# Side-chain substitutions in a helical minibinder against a DUF551 protein

The surface this binder covers on its target, a DUF551 domain-containing protein, has two parts. One is a stretch of strand and loop presenting a tyrosine, a lysine and isoleucines; the other is a loop rich in glutamate. The 75-residue minibinder lays its first and third helices across them.

Target sequence: MERNIDMGQTVEEAAHFFAESRSSGSALPAYYHGFIAGAEWQAKQSPWISVEERLPECNTEVVIYHEYRFYVGFMYYSMKSIWWRVNEDERTDMIVSEYDFWMPIPDLGE

Starting binder: QSESDYYELIDKVLEALQDGASADTLEDLIPMLEEILKEVENDDSAKSAESAEEKKNQIAFLKLLIRLLKRKLRQ

Structure prediction before any mutation:
Amino acid sequence: MERNIDMGQTVEEAAHFFAESRSSGSALPAYYHGFIAGAEWQAKQSPWISVEERLPECNTEVVIYHEYRFYVGFMYYSMKSIWWRVNEDERTDMIVSEYDFWMPIPDLGE
Amino acid sequence: QSESDYYELIDKVLEALQDGASADTLEDLIPMLEEILKEVENDDSAKSAESAEEKKNQIAFLKLLIRLLKRKLRQ
């Protein structure tokens, strides 16, 4: 299969997953629209940035794709390694993997 | 002191990856990271599961930085 995946269909599926991951109930449409807007901005460039291509600035909140899940969080350096810290219940820390992707936080209409 | 030098090198590498670092800078940083990677890979002093995990994570991080610098040098 070539790398030219149907981005329109894939983007909508990812937006729904992102919105569900970040919200419950009435906030879902706002997250969904934010993800779609961010993907449209990225349509002139790849919407996701591989950590193998470029790292985000440390301590800057981004959208993260790590091990089949989406998160909002930031990259930081600690213990001789690089980590994601995500805004989950108890501040989950995850080792950055070479298979991870990230993108800037989508603009929700600003 | 190896540890102090490590953190200083990592700071320089992260800064170079964020900025428009010159090709000369990238070419200097890569062998410095490769030397440290060899030192970490050859260090068999890790005794606990915790320190073995830290070593594994450090090796993966160094390899990622080297690939990123090489990618940036080609761009």

All structures and outcomes here come from computational prediction, and none from an assay. Each variant is made from and compared with the reference, the best design up to that point. Substituted residues always belong to the binder.

## 1. Positions 6, 13 and 71

Valine in place of Tyr6, serine in place of Val13 and lysine in place of Arg71 give a large loss of predicted affinity. In the reference, Tyr6 lies against the target's Lys80 and hydrogen-bonds to its backbone, Arg71 meets the target's Glu53, and Val13 has no steady partner. The variant cannot be placed reliably, and no one substitution can be blamed.

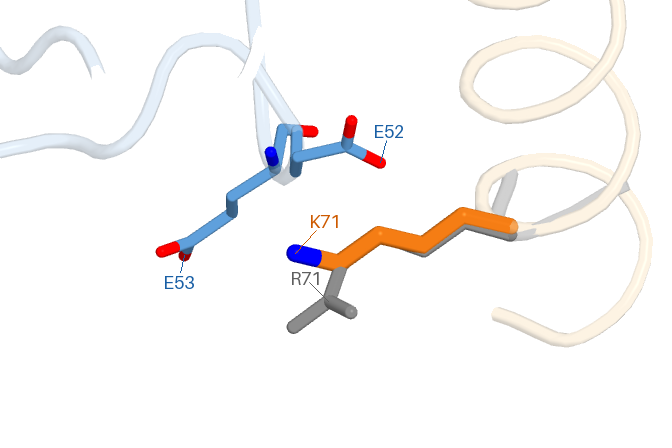
Lysine (orange) in place of Arg71 (gray), overlaid on the reference pose, with the target's Glu52 and Glu53 in blue. Here and below, any dashes link polar atoms that lie close in one sampled model; the description keeps to bonds found in a majority of the models.

## 2. Positions 2, 6 and 12

With isoleucine in place of Ser2, valine in place of Tyr6 and arginine in place of Lys12, predicted binding is sharply down, with no dependable pose. Of the three original residues, only Tyr6 steadily touches the target. Suspicion therefore falls on valine, which is short and has no hydroxyl to offer.

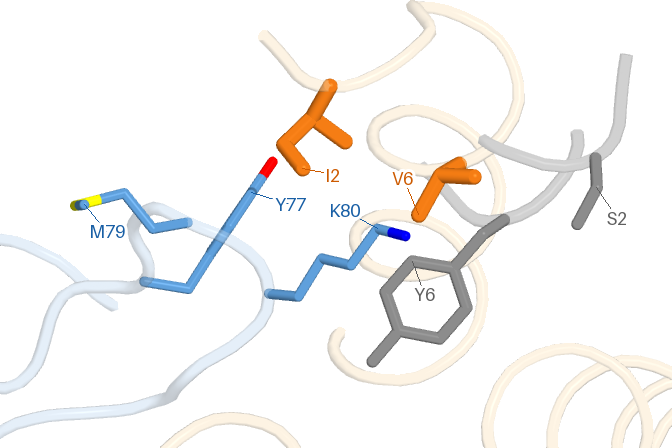
Valine in place of Tyr6 and isoleucine in place of Ser2, with the target's Tyr77, Met79 and Lys80.

## 3. Position 58

Relative to the reference, methionine in place of Gln58 makes the modelled interaction much weaker. Gln58 rests against the target's Lys80, with a backbone hydrogen bond to the target's Ser81. Methionine has similar reach, yet the pose becomes uncertain, which suggests that the polar amide matters here.

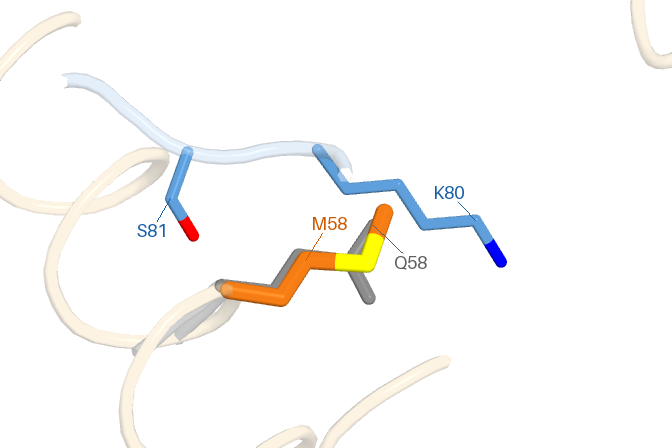
Methionine in place of Gln58, overlaid on the reference pose, with the target's Lys80 and Ser81.

## 4. Position 7

Glycine in place of Tyr7 brings a large gain in predicted affinity and becomes the reference. Tyr7 lies against the target's Tyr77 and Lys80, whereas glycine only grazes Tyr77. The binder's Tyr6, however, now reaches Tyr77 too. Glycine usually costs helix stability, so the likely benefit is room: removing one ring may let its neighbour settle onto the target.

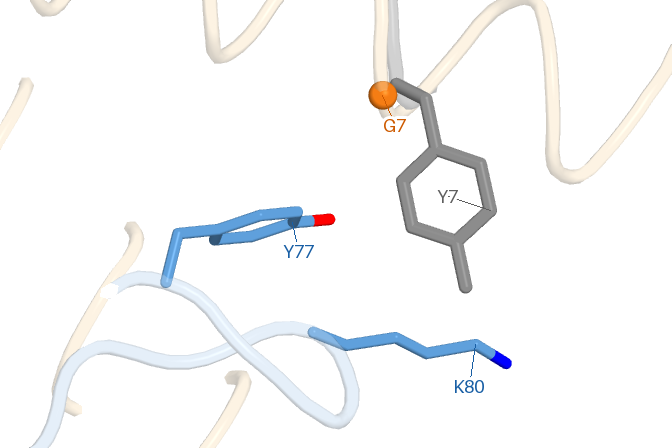
Glycine in place of Tyr7, with the target's Tyr77 and Lys80.

## 5. Positions 17, 57 and 71

Phenylalanine in place of Leu17, leucine in place of Asn57 and tyrosine in place of Arg71 send predicted binding far down. In the reference, Leu17 brushes the target's Leu55, while Asn57 touches the target's Ile95 and makes a backbone hydrogen bond to its Ser81. Arg71 meets the target's Glu53 and bonds to the backbone of its Glu52. No convincing pose remains, perhaps because two polar contacts are disturbed at once.

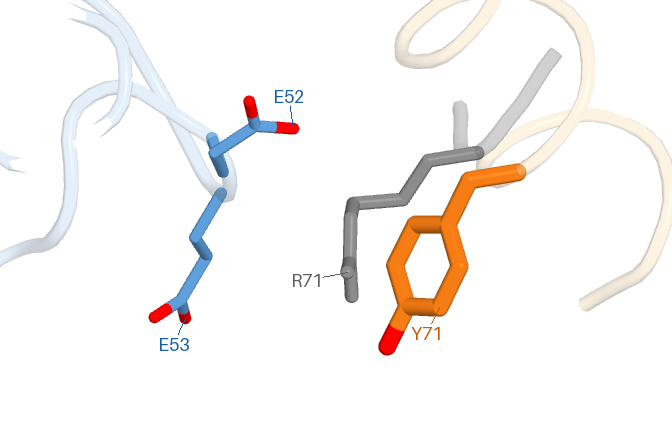
Tyrosine in place of Arg71, overlaid on the reference pose, with the target's Glu52 and Glu53.

## 6. Positions 6, 57 and 71

Lysine in place of Tyr6, tyrosine in place of Asn57 and leucine in place of Arg71 make the modelled interaction much weaker, leaving the placement unresolved. Each has a plausible cost: like charge beside the target's Lys80, bulk near its Ile95, and a lost positive charge at its acidic loop.

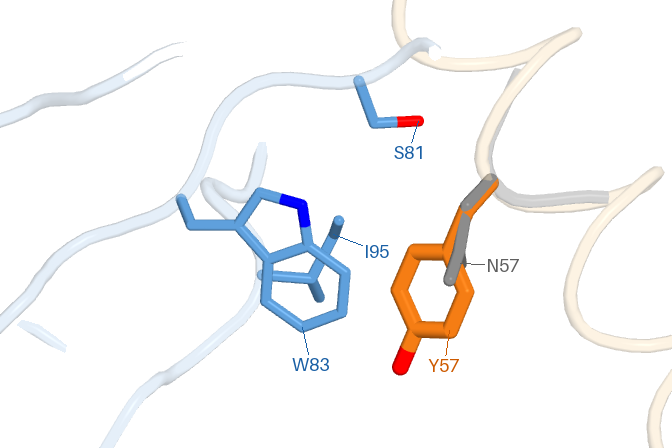
Tyrosine in place of Asn57, overlaid on the reference pose, with the target's Ser81, Trp83 and Ile95.

## 7. Positions 6, 58 and 61

Valine in place of Tyr6, methionine in place of Gln58 and aspartate in place of Phe61 cause a large predicted loss, without a trustworthy pose. Phe61 spans the target's Tyr77, Lys80, Ser81 and Ile82, a partly hydrophobic patch that a small carboxylate would cover poorly. But the methionine is already very costly alone, so aspartate's share is unknown.

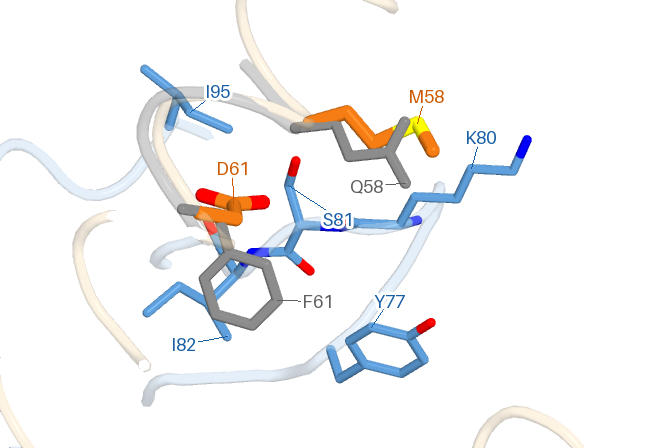
Aspartate in place of Phe61 and methionine in place of Gln58, overlaid on the reference pose, with the target's Tyr77, Lys80, Ser81 and Ile82.

## 8. Positions 58, 67 and 71

With asparagine in place of Gln58, asparagine in place of Arg67 and tryptophan in place of Arg71, computed binding drops steeply and the pose is in doubt. Arg67 forms salt bridges with the target's Glu52 and Glu98, so losing both arginines probably leaves the acidic patch uncompensated. The shorter amide at 58 may also fall short of the target's Lys80.

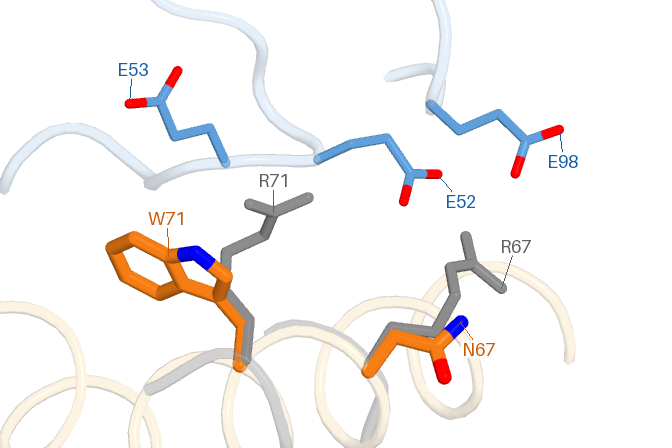
Tryptophan in place of Arg71 and asparagine in place of Arg67, overlaid on the reference pose, with the target's Glu52, Glu53 and Glu98.

## 9. Positions 3, 18 and 35

Aspartate in place of Glu3, histidine in place of Gln18 and arginine in place of Glu35 make the predicted interaction stronger, and all three are carried forward. Asp3 keeps the salt bridge to the target's Lys80. His18 loses glutamine's hydrogen bond to the backbone of the target's Leu55, but keeps the one to Pro56 and now leans on that proline as well as the target's Glu57. Position 35, on the second helix, makes no steady contact either way. The ring against proline may help, though the credit cannot be divided.

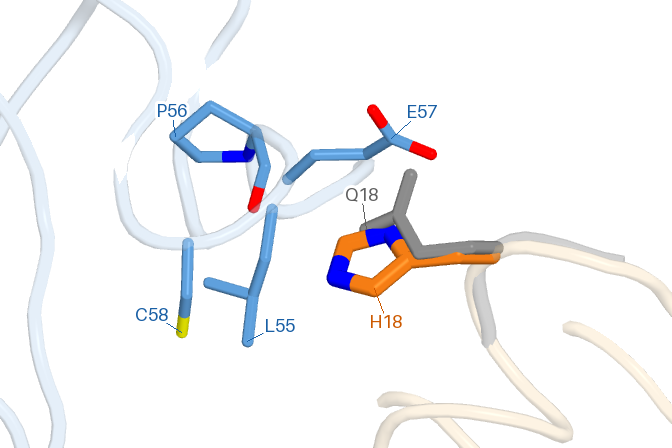
Histidine in place of Gln18, with the target's Leu55, Pro56, Glu57 and Cys58.

## 10. Positions 3, 6 and 71

Glutamine in place of Asp3, glutamate in place of Tyr6 and leucine in place of Arg71 give a large loss of predicted affinity. The salt bridge to the target's Lys80 disappears, and both Gln3 and Glu6 merely skim that lysine. Leu71 hardly reaches the target's Glu52 and Glu53, and the binder's Asn57 loses its backbone bond to the target's Ser81. Even beside a lysine, negative charge seems a poor stand-in for the tyrosine ring.

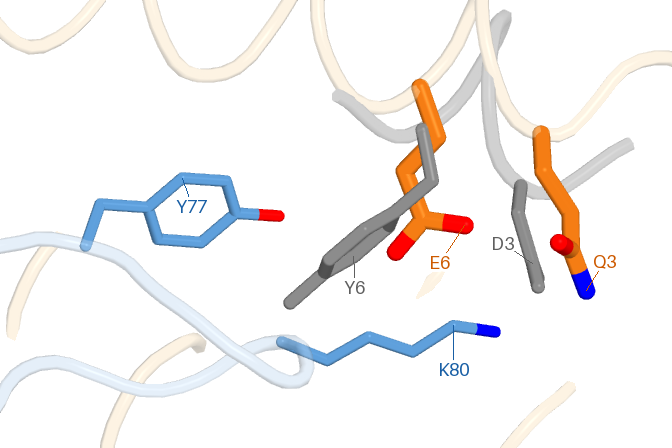
Glutamate in place of Tyr6 and glutamine in place of Asp3, with the target's Tyr77 and Lys80.

## 11. Positions 57, 64 and 71

With aspartate in place of Asn57, phenylalanine in place of Leu64 and glutamine in place of Arg71, predicted binding is far down and no clear pose emerges. Leu64 sits against the target's Glu52, where a ring may crowd. The other two substitutions make the binder more negative, which probably suits this acidic site badly.

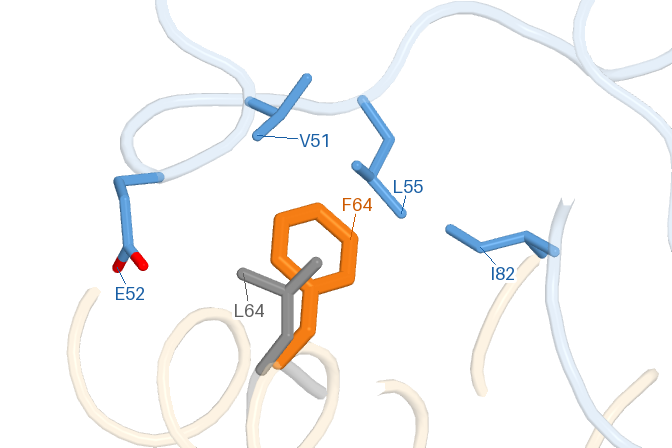
Phenylalanine in place of Leu64, overlaid on the reference pose, with the target's Val51, Glu52, Leu55 and Ile82.

## 12. Positions 18, 65 and 71

Methionine in place of His18, glycine in place of Leu65 and glutamine in place of Arg71 greatly weaken the modelled interaction, and the binder has no assured position. Methionine cannot replace histidine's hydrogen bond to the target's Pro56, and glutamine lacks arginine's charge. Leu65 only brushes the target's Leu55, but glycine there could loosen the third helix.

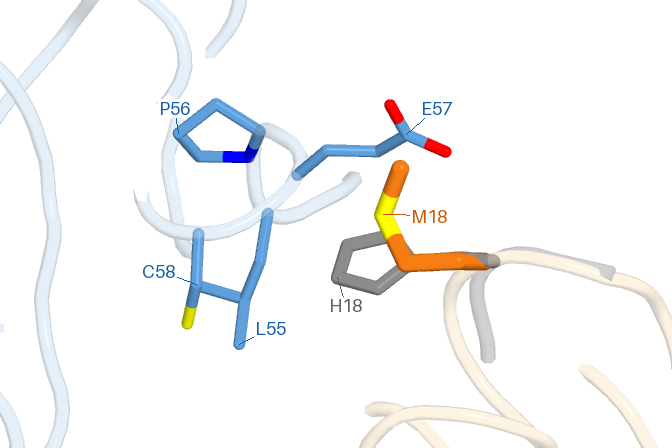
Methionine in place of His18, overlaid on the reference pose, with the target's Leu55, Pro56 and Glu57.

## 13. Positions 6, 64 and 68

Lysine in place of Tyr6, phenylalanine in place of Leu64 and tyrosine in place of Leu68 bring a large predicted loss and an unreliable pose. Leu68 nestles against the target's Glu52, Glu53 and Leu55, one helical turn from Leu64. Two rings may overfill that space, although losing Tyr6 could account for the result too.

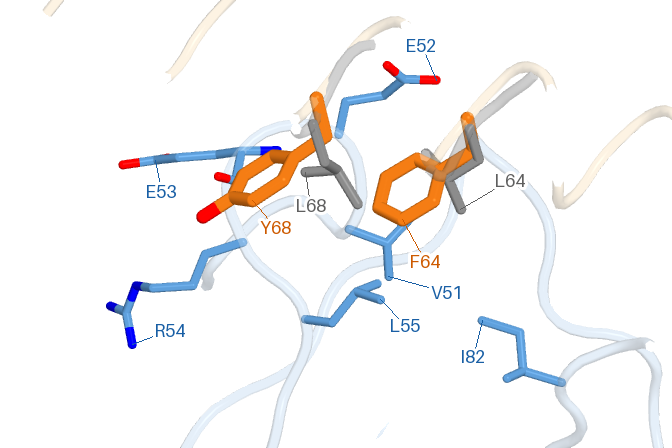
Tyrosine in place of Leu68 and phenylalanine in place of Leu64, overlaid on the reference pose, with the target's Glu52, Glu53 and Leu55.

## 14. Positions 15, 51 and 67

With aspartate in place of Glu15, glutamate in place of Ser51 and lysine in place of Arg67, predicted binding is up, and this variant becomes the reference. Lys67 gives up the salt bridge to the target's Glu98 but keeps the one to Glu52 and lies against that residue. The binder's Leu64 gains contact with the target's Val51, hinting at a closer fit. Positions 15 and 51 have no steady partner before or after, but indirect contributions remain possible.

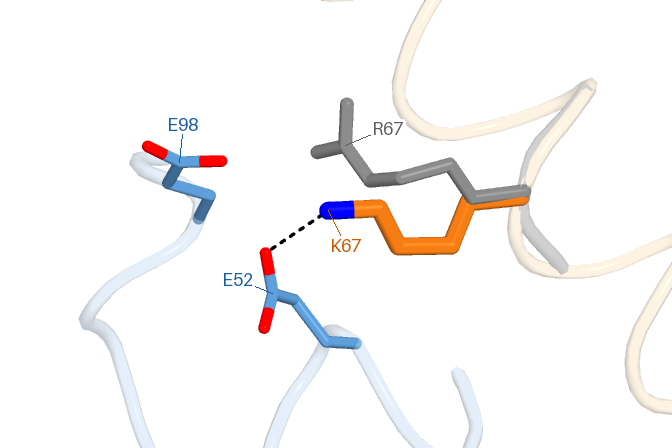
Lysine in place of Arg67, with the target's Glu52 and Glu98.

## 15. Positions 57, 58 and 68

Tyrosine in place of Asn57, asparagine in place of Gln58 and methionine in place of Leu68 make the predicted interaction much weaker, with no settled pose. The first two alter neighbours that meet the target's Ser81, Ile95 and Lys80. Methionine is a mild change at the acidic loop, and its own effect cannot be read here.

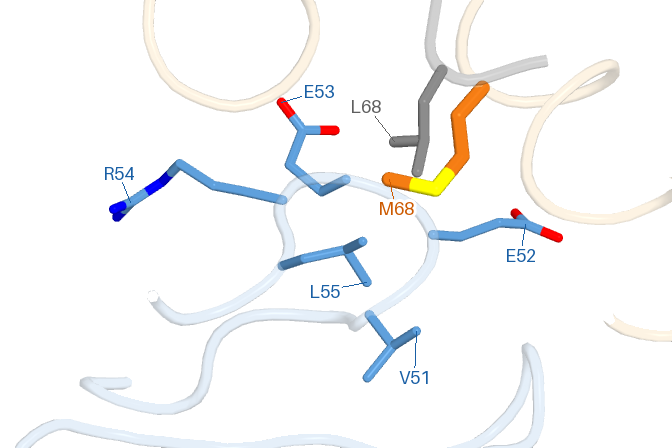
Methionine in place of Leu68, with the target's Glu52, Glu53 and Leu55.

## 16. Positions 1, 6 and 61

Serine in place of Gln1, valine in place of Tyr6 and aspartate in place of Phe61 cause a large loss of predicted affinity and leave the docking uncertain. Gln1 has no steady target contact, so the likelier cause is removing both rings that cover the target's Tyr77 and Lys80.

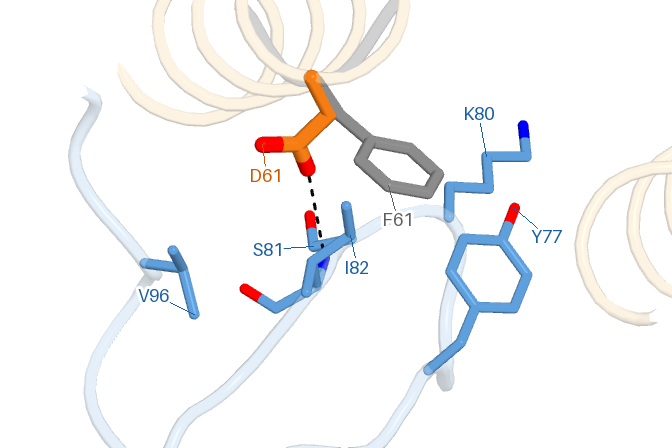
Aspartate in place of Phe61, with the target's Tyr77, Lys80, Ser81 and Ile82.

## 17. Position 11

With alanine in place of Asp11, computed binding is down. Neither residue steadily touches the target, so the contacts do not explain the loss.

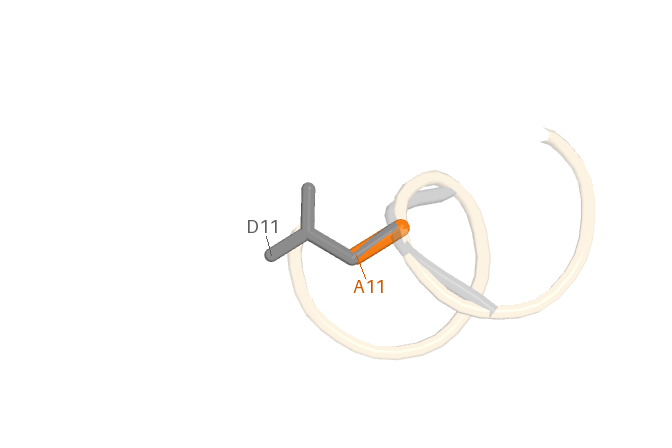
Alanine in place of Asp11, with no target residue near enough to draw.

## 18. Positions 7, 65 and 67

Proline in place of Gly7, phenylalanine in place of Leu65 and isoleucine in place of Lys67 make the modelled interaction much weaker, and no credible pose results. Proline may kink the first helix beside Tyr6, phenylalanine adds bulk near the target's Leu55, and isoleucine cannot form the salt bridge to its Glu52.

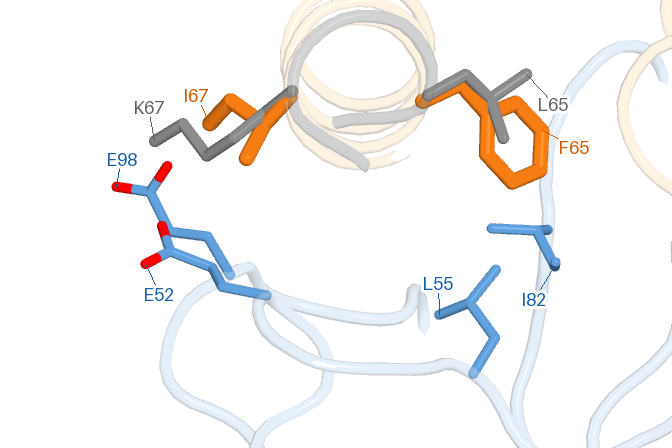
Isoleucine in place of Lys67 and phenylalanine in place of Leu65, with the target's Glu52, Leu55, Ile82 and Glu98.

## What this target wants

The best design is variant 14, which also carries the substitutions of variants 4 and 9. Its interface is modelled confidently, and its predicted binding is far stronger than the starting binder's.

Final binder: QSDSDYGELIDKVLDALHDGASADTLEDLIPMLERILKEVENDDSAKSAEEAEEKKNQIAFLKLLIKLLKRKLRQ

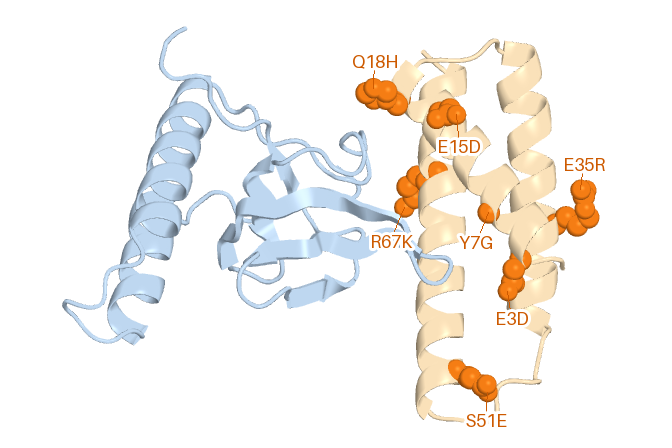
The final complex, with the target pale blue, the binder pale orange and side chains that differ from the start as orange spheres.

Around the target's Tyr77 and Lys80, the predictions favor aromatic rings at binder positions 6 and 61, an acid at 3, glutamine at 58 and the space left by glycine at 7. The binder's Ile10, Glu54 and Asn57 extend this patch to the target's Tyr77, Met79 and Ile95, respectively.

Along the target's acidic loop, they favor leucines at binder positions 64 and 68, with positive charges at 67 and 71 facing the target's Glu52 and Glu53. The binder's His18 sits at the edge, where the final model keeps only its contact with the target's Glu57.

The clearest things to avoid, each shown by a single substitution, are tyrosine at 7, methionine at 58 and alanine at 11. The predictions also disfavor replacing Tyr6 or Phe61, putting rings at 64 or 68, and removing the charges at 67 and 71, though that evidence comes only from combined substitutions.